# Mutating a nanobody against a BLUF domain-containing protein

The starting design is a 117-residue nanobody (VHH) that sits across strands and neighbouring helices of its target, a BLUF domain-containing protein from Aurantimonadaceae. All structures and binding effects here come from computation, not measurement.

Target sequence: MLIRLTYASQIAADRDRSDIEAIVEQSRPANQRRGITGVLAFHDGRIMQILEGPEREVLALYERIRMDDRHHGVVELQRETIDVVQFERWGMTSRPLADVLLMVDGY

Starting nanobody: QVQLVESGGGLVQSGDSLRLSCTASGRTDGLRVMGWYRQAPGKRRELVADITRGGNTKYADSVKGRFTISRDNTKDTVYLQMNSLKPEDTAVYYCNAFILRDFEHYWGKGTQVTVSS

Residues are numbered sequentially along each chain, without an antibody numbering scheme. The binder's CDR1 and CDR3 cover a largely nonpolar patch that includes target Ala8, Val75 and Leu77, while CDR2 lies toward target Arg66 and Arg79. Each design mutates the running best, initially the starting nanobody.

## Design 1: K58L

Binder Lys58, in CDR2, sits near the like charge of target Arg66. The K58L variant is predicted to bind about as tightly as the running best, and is set aside. Leucine packs against Arg66, but removing the repulsion is apparently not enough to help.

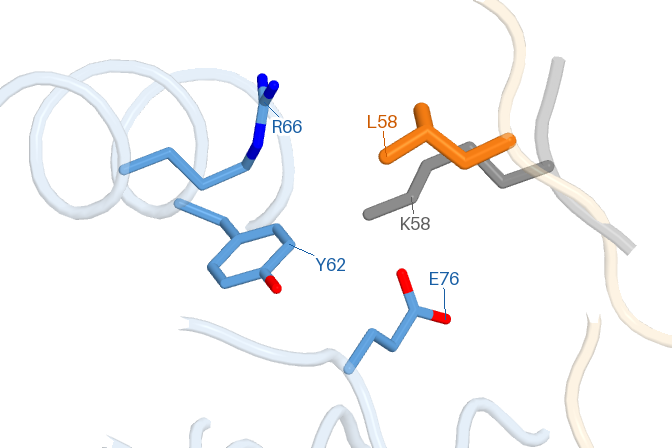
K58L beside target Tyr62, Arg66 and Glu76, with the old side chain gray, the new one orange and target residues blue. In every panel, a dashed line is a polar contact in that particular model; only those that persist from model to model count as bonds in the text.

## Design 2: L100W

Binder Leu100, in CDR3, rests against target Leu101 and Tyr107. If L100W were made, binding would probably be severely compromised. The variant has no reliable pose, possibly because tryptophan is too bulky here.

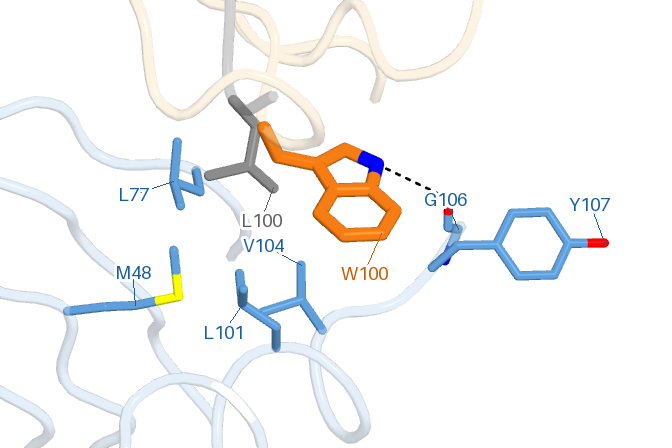
L100W with target Met48, Leu77, Leu101 and Tyr107.

## Design 3: R32L

Binder Arg32, in CDR1, packs on target Leu77 and hydrogen-bonds to Gln78 and the backbones of Leu77 and Asp105. R32L is predicted to make the nanobody bind worse. Leucine keeps the packing but cannot form side-chain hydrogen bonds, which likely explains the loss.

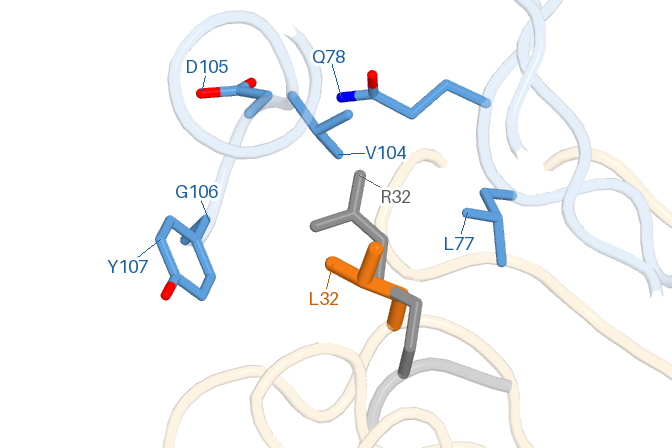
R32L with target Leu77, Gln78 and Asp105.

## Design 4: T52P and F98V

Binder Thr52, in CDR2, only grazes target Glu76 and Leu77, while Phe98, in CDR3, covers target Ala8, Val75 and Leu77. The variant with both T52P and F98V is predicted to be much the weaker binder. No dependable pose emerges. Proline may distort CDR2 and valine may leave a gap, but their effects cannot be separated.

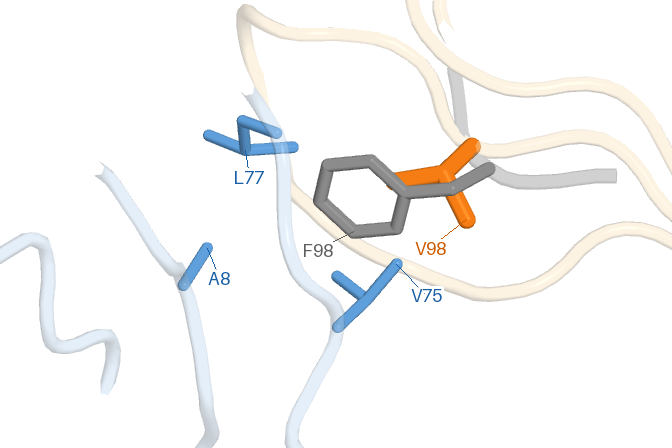
F98V with target Ala8, Val75 and Leu77.

## Design 5: R53G

Binder Arg53, in CDR2, brushes target Asp105 and Gly106. The R53G variant is expected to bind about as tightly as the running best, which stays unchanged. Glycine makes no lasting contact, and binder Arg32 and Leu100 lose touch with target Gln78 and Tyr107, respectively. These interactions seem dispensable.

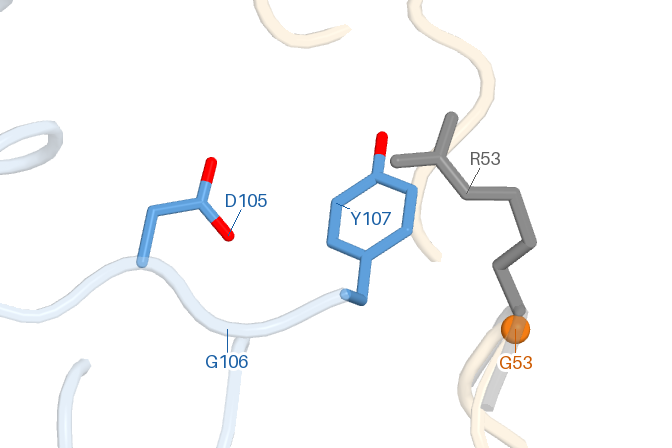
R53G with target Asp105, Gly106 and Tyr107.

## Design 6: F103E

Binder Phe103, in CDR3, lies against target Ala8 and Arg46. With F103E, binding would probably be badly impaired. The complex has no trustworthy pose. Although glutamate could in principle pair with arginine, the ring's nonpolar surface appears to matter more.

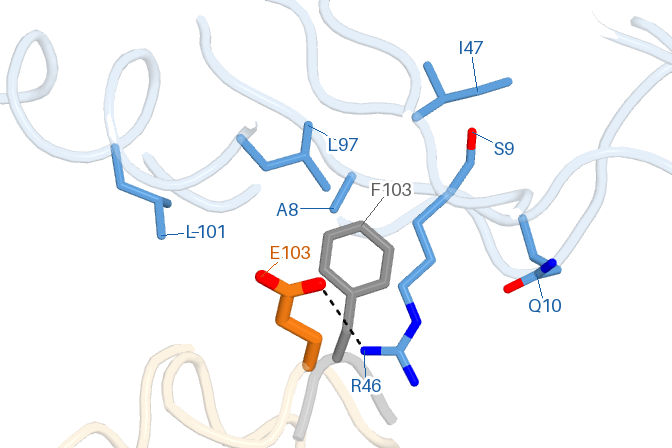
F103E with target Ala8, Arg46 and Leu97.

## Design 7: F98L

F98L replaces the binder's ring over target Ala8, Val75 and Leu77. It is predicted to make binding far worse, and the variant cannot be placed reliably. Leucine is also hydrophobic, so the size or flatness of phenylalanine probably counts.

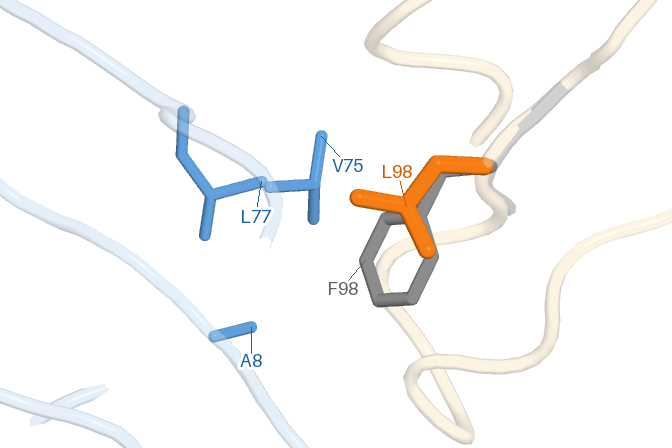
F98L, laid onto the earlier design's pose, with target Ala8, Val75 and Leu77.

## Design 8: V33I

Binder Val33, in CDR1, packs against target Val75. Built from the running best, the V33I variant is modelled as a much weaker binder, with no settled pose. Isoleucine adds just one carbon, suggesting there is little spare room.

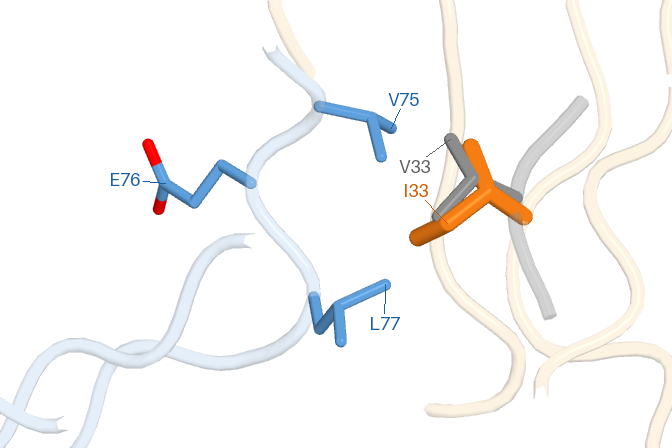
V33I with target Val75, Glu76 and Leu77.

## Design 9: R32K and K58H

R32K changes the binder's link to target Leu77, Gln78 and Asp105, and K58H replaces the charge near target Arg66. The variant is predicted to bind more tightly, and becomes the running best.

Lys32 keeps the Leu77 packing and the bond to the Asp105 backbone. His58 packs on target Tyr62 and Arg66 and hydrogen-bonds to Glu76. Binder Thr52 and Asn56 also engage Glu76, and Leu100 reaches target Leu77, while binder His105 leaves target Val75. A mostly neutral, polar ring plausibly suits the mixed charges around position 58, though this design cannot assign credit to either mutation.

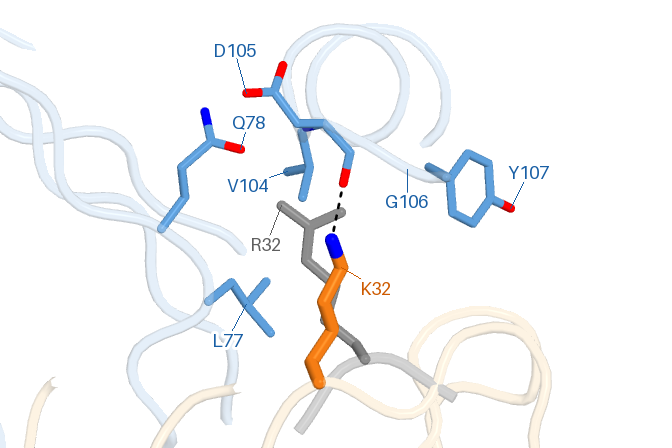
R32K with target Leu77, Gln78 and Asp105.

## Design 10: G54Q

Binder Gly54, in CDR2, has no persistent contact with the target. If G54Q were made, binding would probably improve, so it is carried forward. Glutamine hydrogen-bonds to the backbone of target Arg79, and binder Asn56 now packs on that arginine. The long polar side chain seems to bridge a gap that glycine leaves open.

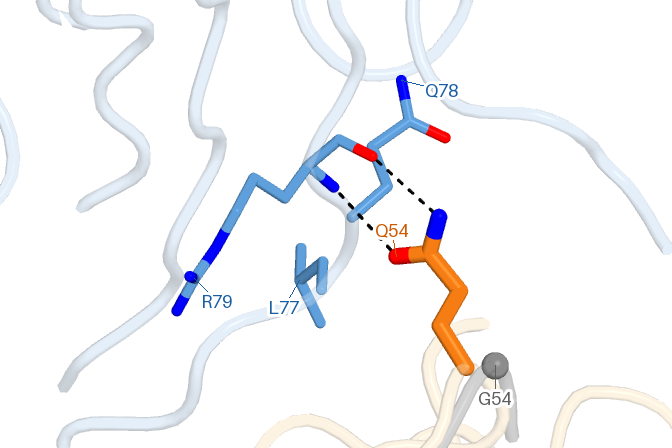
G54Q with target Leu77, Gln78 and Arg79.

## Design 11: N56Y

Binder Asn56, in CDR2, hydrogen-bonds to target Glu76 and packs on Arg79. N56Y makes little difference to predicted binding and is not kept. Tyrosine retains the Arg79 contact without the hydrogen bond, so that bond may contribute little, or the ring may compensate.

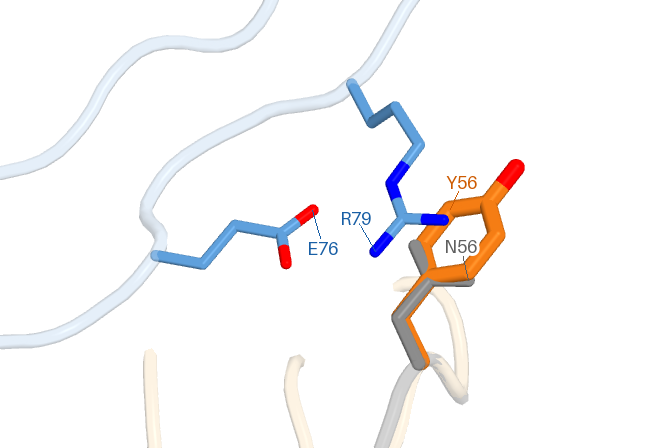
N56Y with target Glu76 and Arg79.

## Design 12: F103Q

In the running best, binder Phe103 touches target Ala8, Arg46 and Met48. The F103Q variant is predicted to be the weaker binder by a wide margin. Gln103 packs on target Arg46 and Leu97, its backbone bonds to Arg46, and binder Glu104 forms a salt bridge with that arginine. However, the Ala8 and Met48 packing disappears, as do CDR2 links to target Glu76 and Arg79. New polar contacts apparently cannot replace the ring.

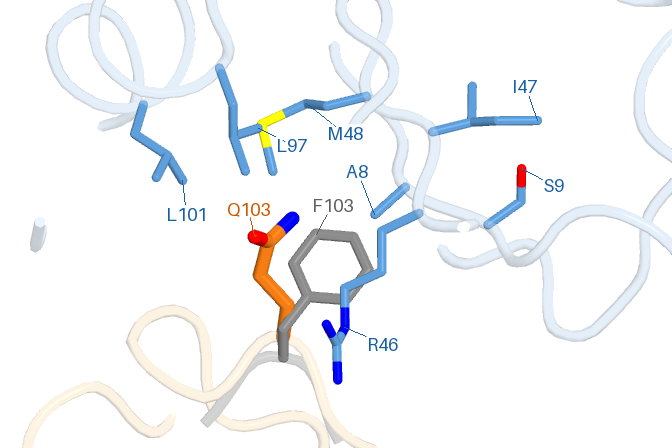
F103Q with target Ala8, Arg46, Met48 and Leu97.

## Design 13: K32R and F103D

K32R restores arginine where binder Lys32 meets target Leu77 and Asp105, and F103D replaces the ring on target Ala8, Arg46 and Met48. The variant is predicted to bind far less tightly than the running best, and has no credible pose. Earlier results at position 103 make aspartate the likelier cause, but it is not tested alone.

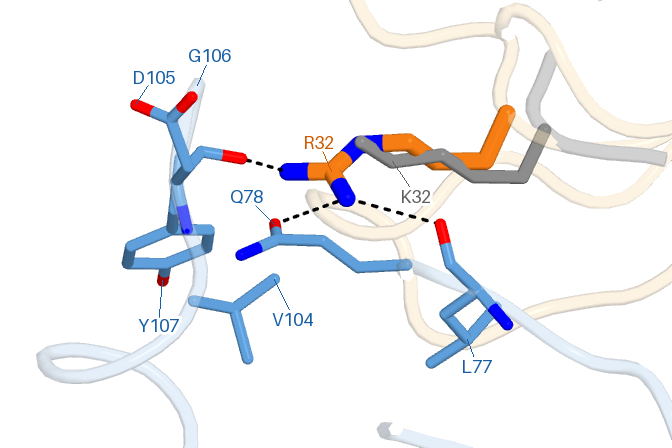
K32R with target Leu77, Gln78 and Asp105.

## Design 14: F103G

F103G removes the binder side chain that covers target Ala8, Arg46 and Met48. Binding would probably suffer greatly. Glycine hardly reaches Arg46, and although binder Leu100 gains contacts with Arg46 and Met48, CDR2 again loses links to target Glu76 and Arg79. Phe103 may help position the whole nanobody.

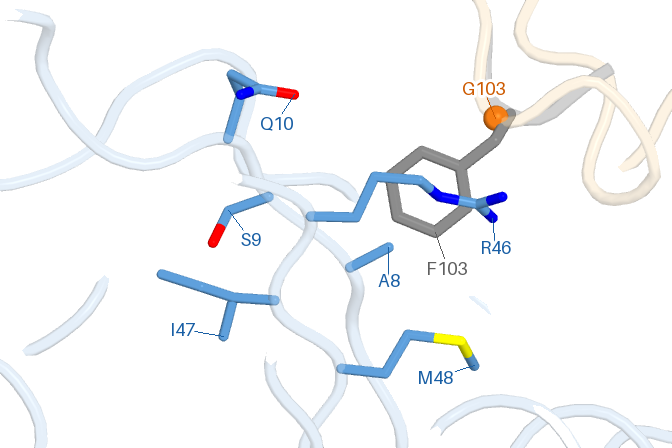
F103G with target Ala8, Arg46 and Met48.

## Design 15: Q54G and H58K

Binder Gln54 bonds to the backbone of target Arg79, and His58 contacts target Tyr62, Arg66 and Glu76. Together, Q54G and H58K are predicted to make binding much worse. Gly54 loses its hold, while Lys58 forms a salt bridge with target Glu63 but sits against positively charged Arg66. Binder Thr52 and Asn56 release Glu76. Either reversal could be responsible.

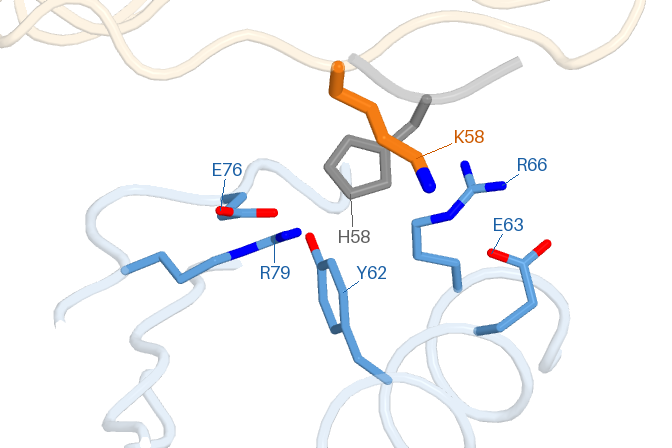
H58K with target Tyr62, Glu63, Arg66 and Glu76.

## Design 16: F98M

Binder Phe98 still covers target Ala8, Val75 and Leu77. The F98M variant is computed to be a far weaker binder, without a reliable pose. Flexible methionine fares like branched leucine, supporting the idea that this patch needs a broad, rigid ring.

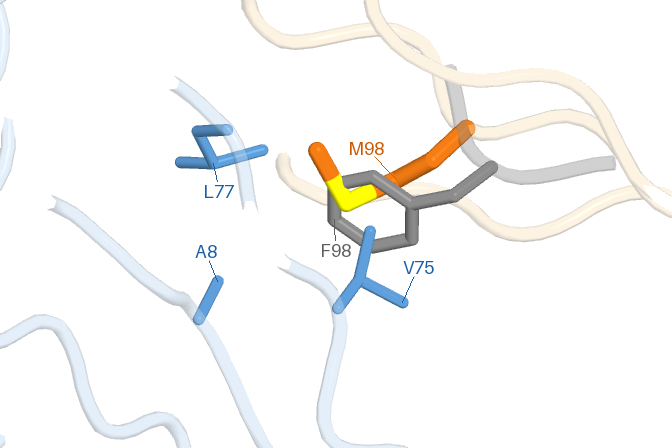
F98M with target Ala8, Val75 and Leu77.

## Design 17: T52G and H105V

Binder Thr52 packs on target Glu76, while His105, in CDR3, rests on target Gly73 and bonds to its backbone. The variant carrying T52G and H105V is predicted to bind much less tightly than the running best. Its placement is uncertain. Glycine gives up packing and valine has no side-chain hydrogen-bond donor, so either could contribute.

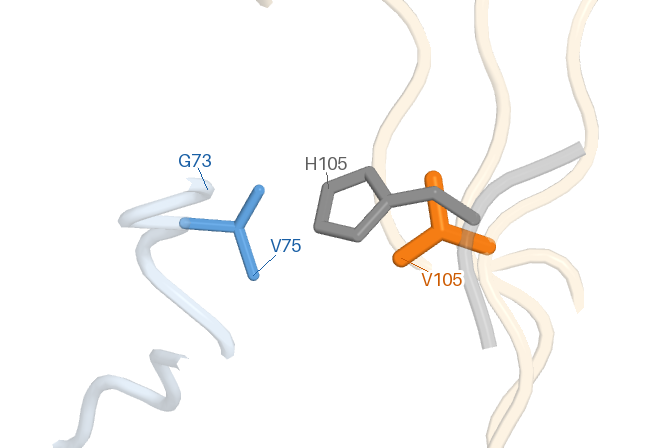
H105V, laid onto the earlier design's pose, with target Gly73 and Val75.

## Design 18: H58K

H58K alone replaces the binder histidine beside target Tyr62, Arg66 and Glu76. If it were made, binding would probably fall sharply. Lysine again pairs with target Glu63 and crowds Arg66, while CDR2 loses its Glu76 contacts and binder Gln54 its bond to target Arg79. This mutation thus suffices for a loss like that in design 15. Since leucine earlier did no better than lysine, histidine's advantage probably involves its ring and hydrogen bonding as well as reduced repulsion.

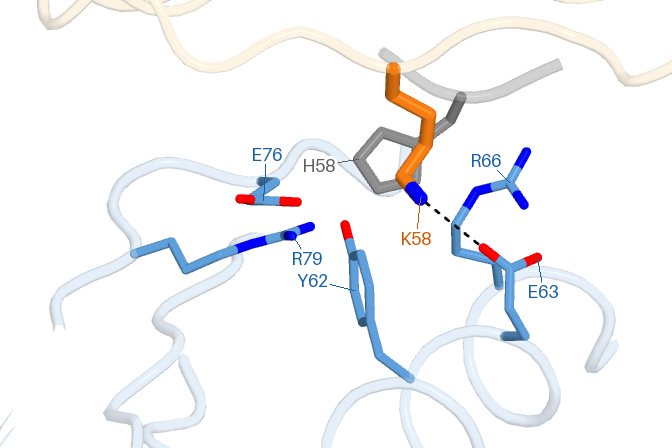
H58K with target Glu63, Arg66, Glu76 and Arg79.

## Design 19: T52N

Binder Thr52 rests against target Glu76. T52N is predicted to make the nanobody bind better, giving a new running best. Asparagine hydrogen-bonds to the Glu76 backbone, and binder Asn56 trades its bond to Glu76 for packing. Binder Gln54 gains contact with target Gln78, and Phe103 with target Ser9. The amide likely has the reach to engage the strand's backbone directly.

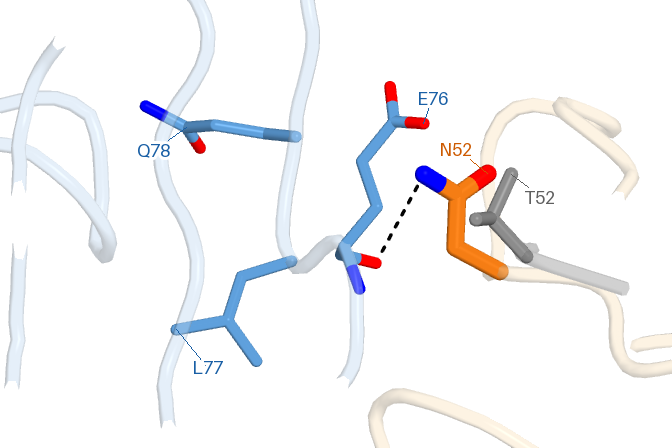
T52N with target Glu76, Leu77 and Gln78.

## The best design

The best design carries R32K, T52N, G54Q and K58H. It is predicted to bind far better than the starting nanobody, with a confidently modelled interface.

Final nanobody: QVQLVESGGGLVQSGDSLRLSCTASGRTDGLKVMGWYRQAPGKRRELVADINRQGNTHYADSVKGRFTISRDNTKDTVYLQMNSLKPEDTAVYYCNAFILRDFEHYWGKGTQVTVSS

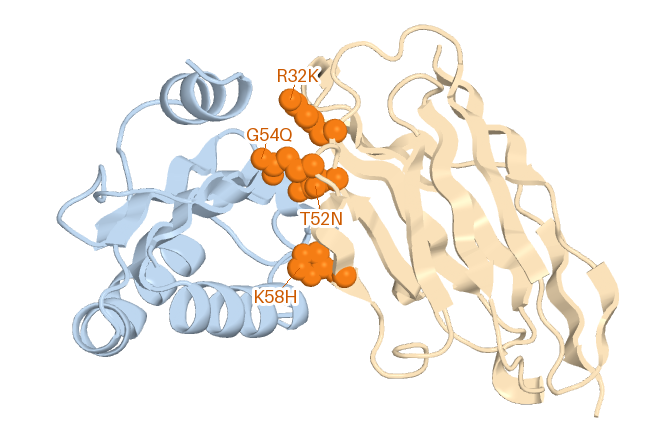
The final complex, with the target pale blue, the binder pale orange and side chains that differ from the start as orange spheres.

## What the target wants

The predictions favor a closely fitted hydrophobic core. Keep binder Phe98 over target Ala8, Val75 and Leu77, and binder Phe103 against target Ala8, Arg46 and Met48. Binder Val33 suits target Val75, and Leu100 fits among target Met48, Leu77, Leu101 and Val104.

Around that core, they favor polar side chains: binder Asn52 and Gln54 bonding to the backbone of target Glu76 and Arg79, and His58 packing on target Tyr62 and Arg66 while bonding to Glu63 and Glu76. Lysine or arginine serves at binder position 32, with neither shown superior alone. Binder His105, bonded to target Gly73, is reasonable to retain, though never changed by itself. Positions 53 and 56 tolerate the substitutions tried.

The predictions argue against extra bulk at binder positions 33 and 100, aliphatic replacements at 98, polar residues or glycine at 103, leucine at 32 and lysine at 58, even where a new salt bridge forms.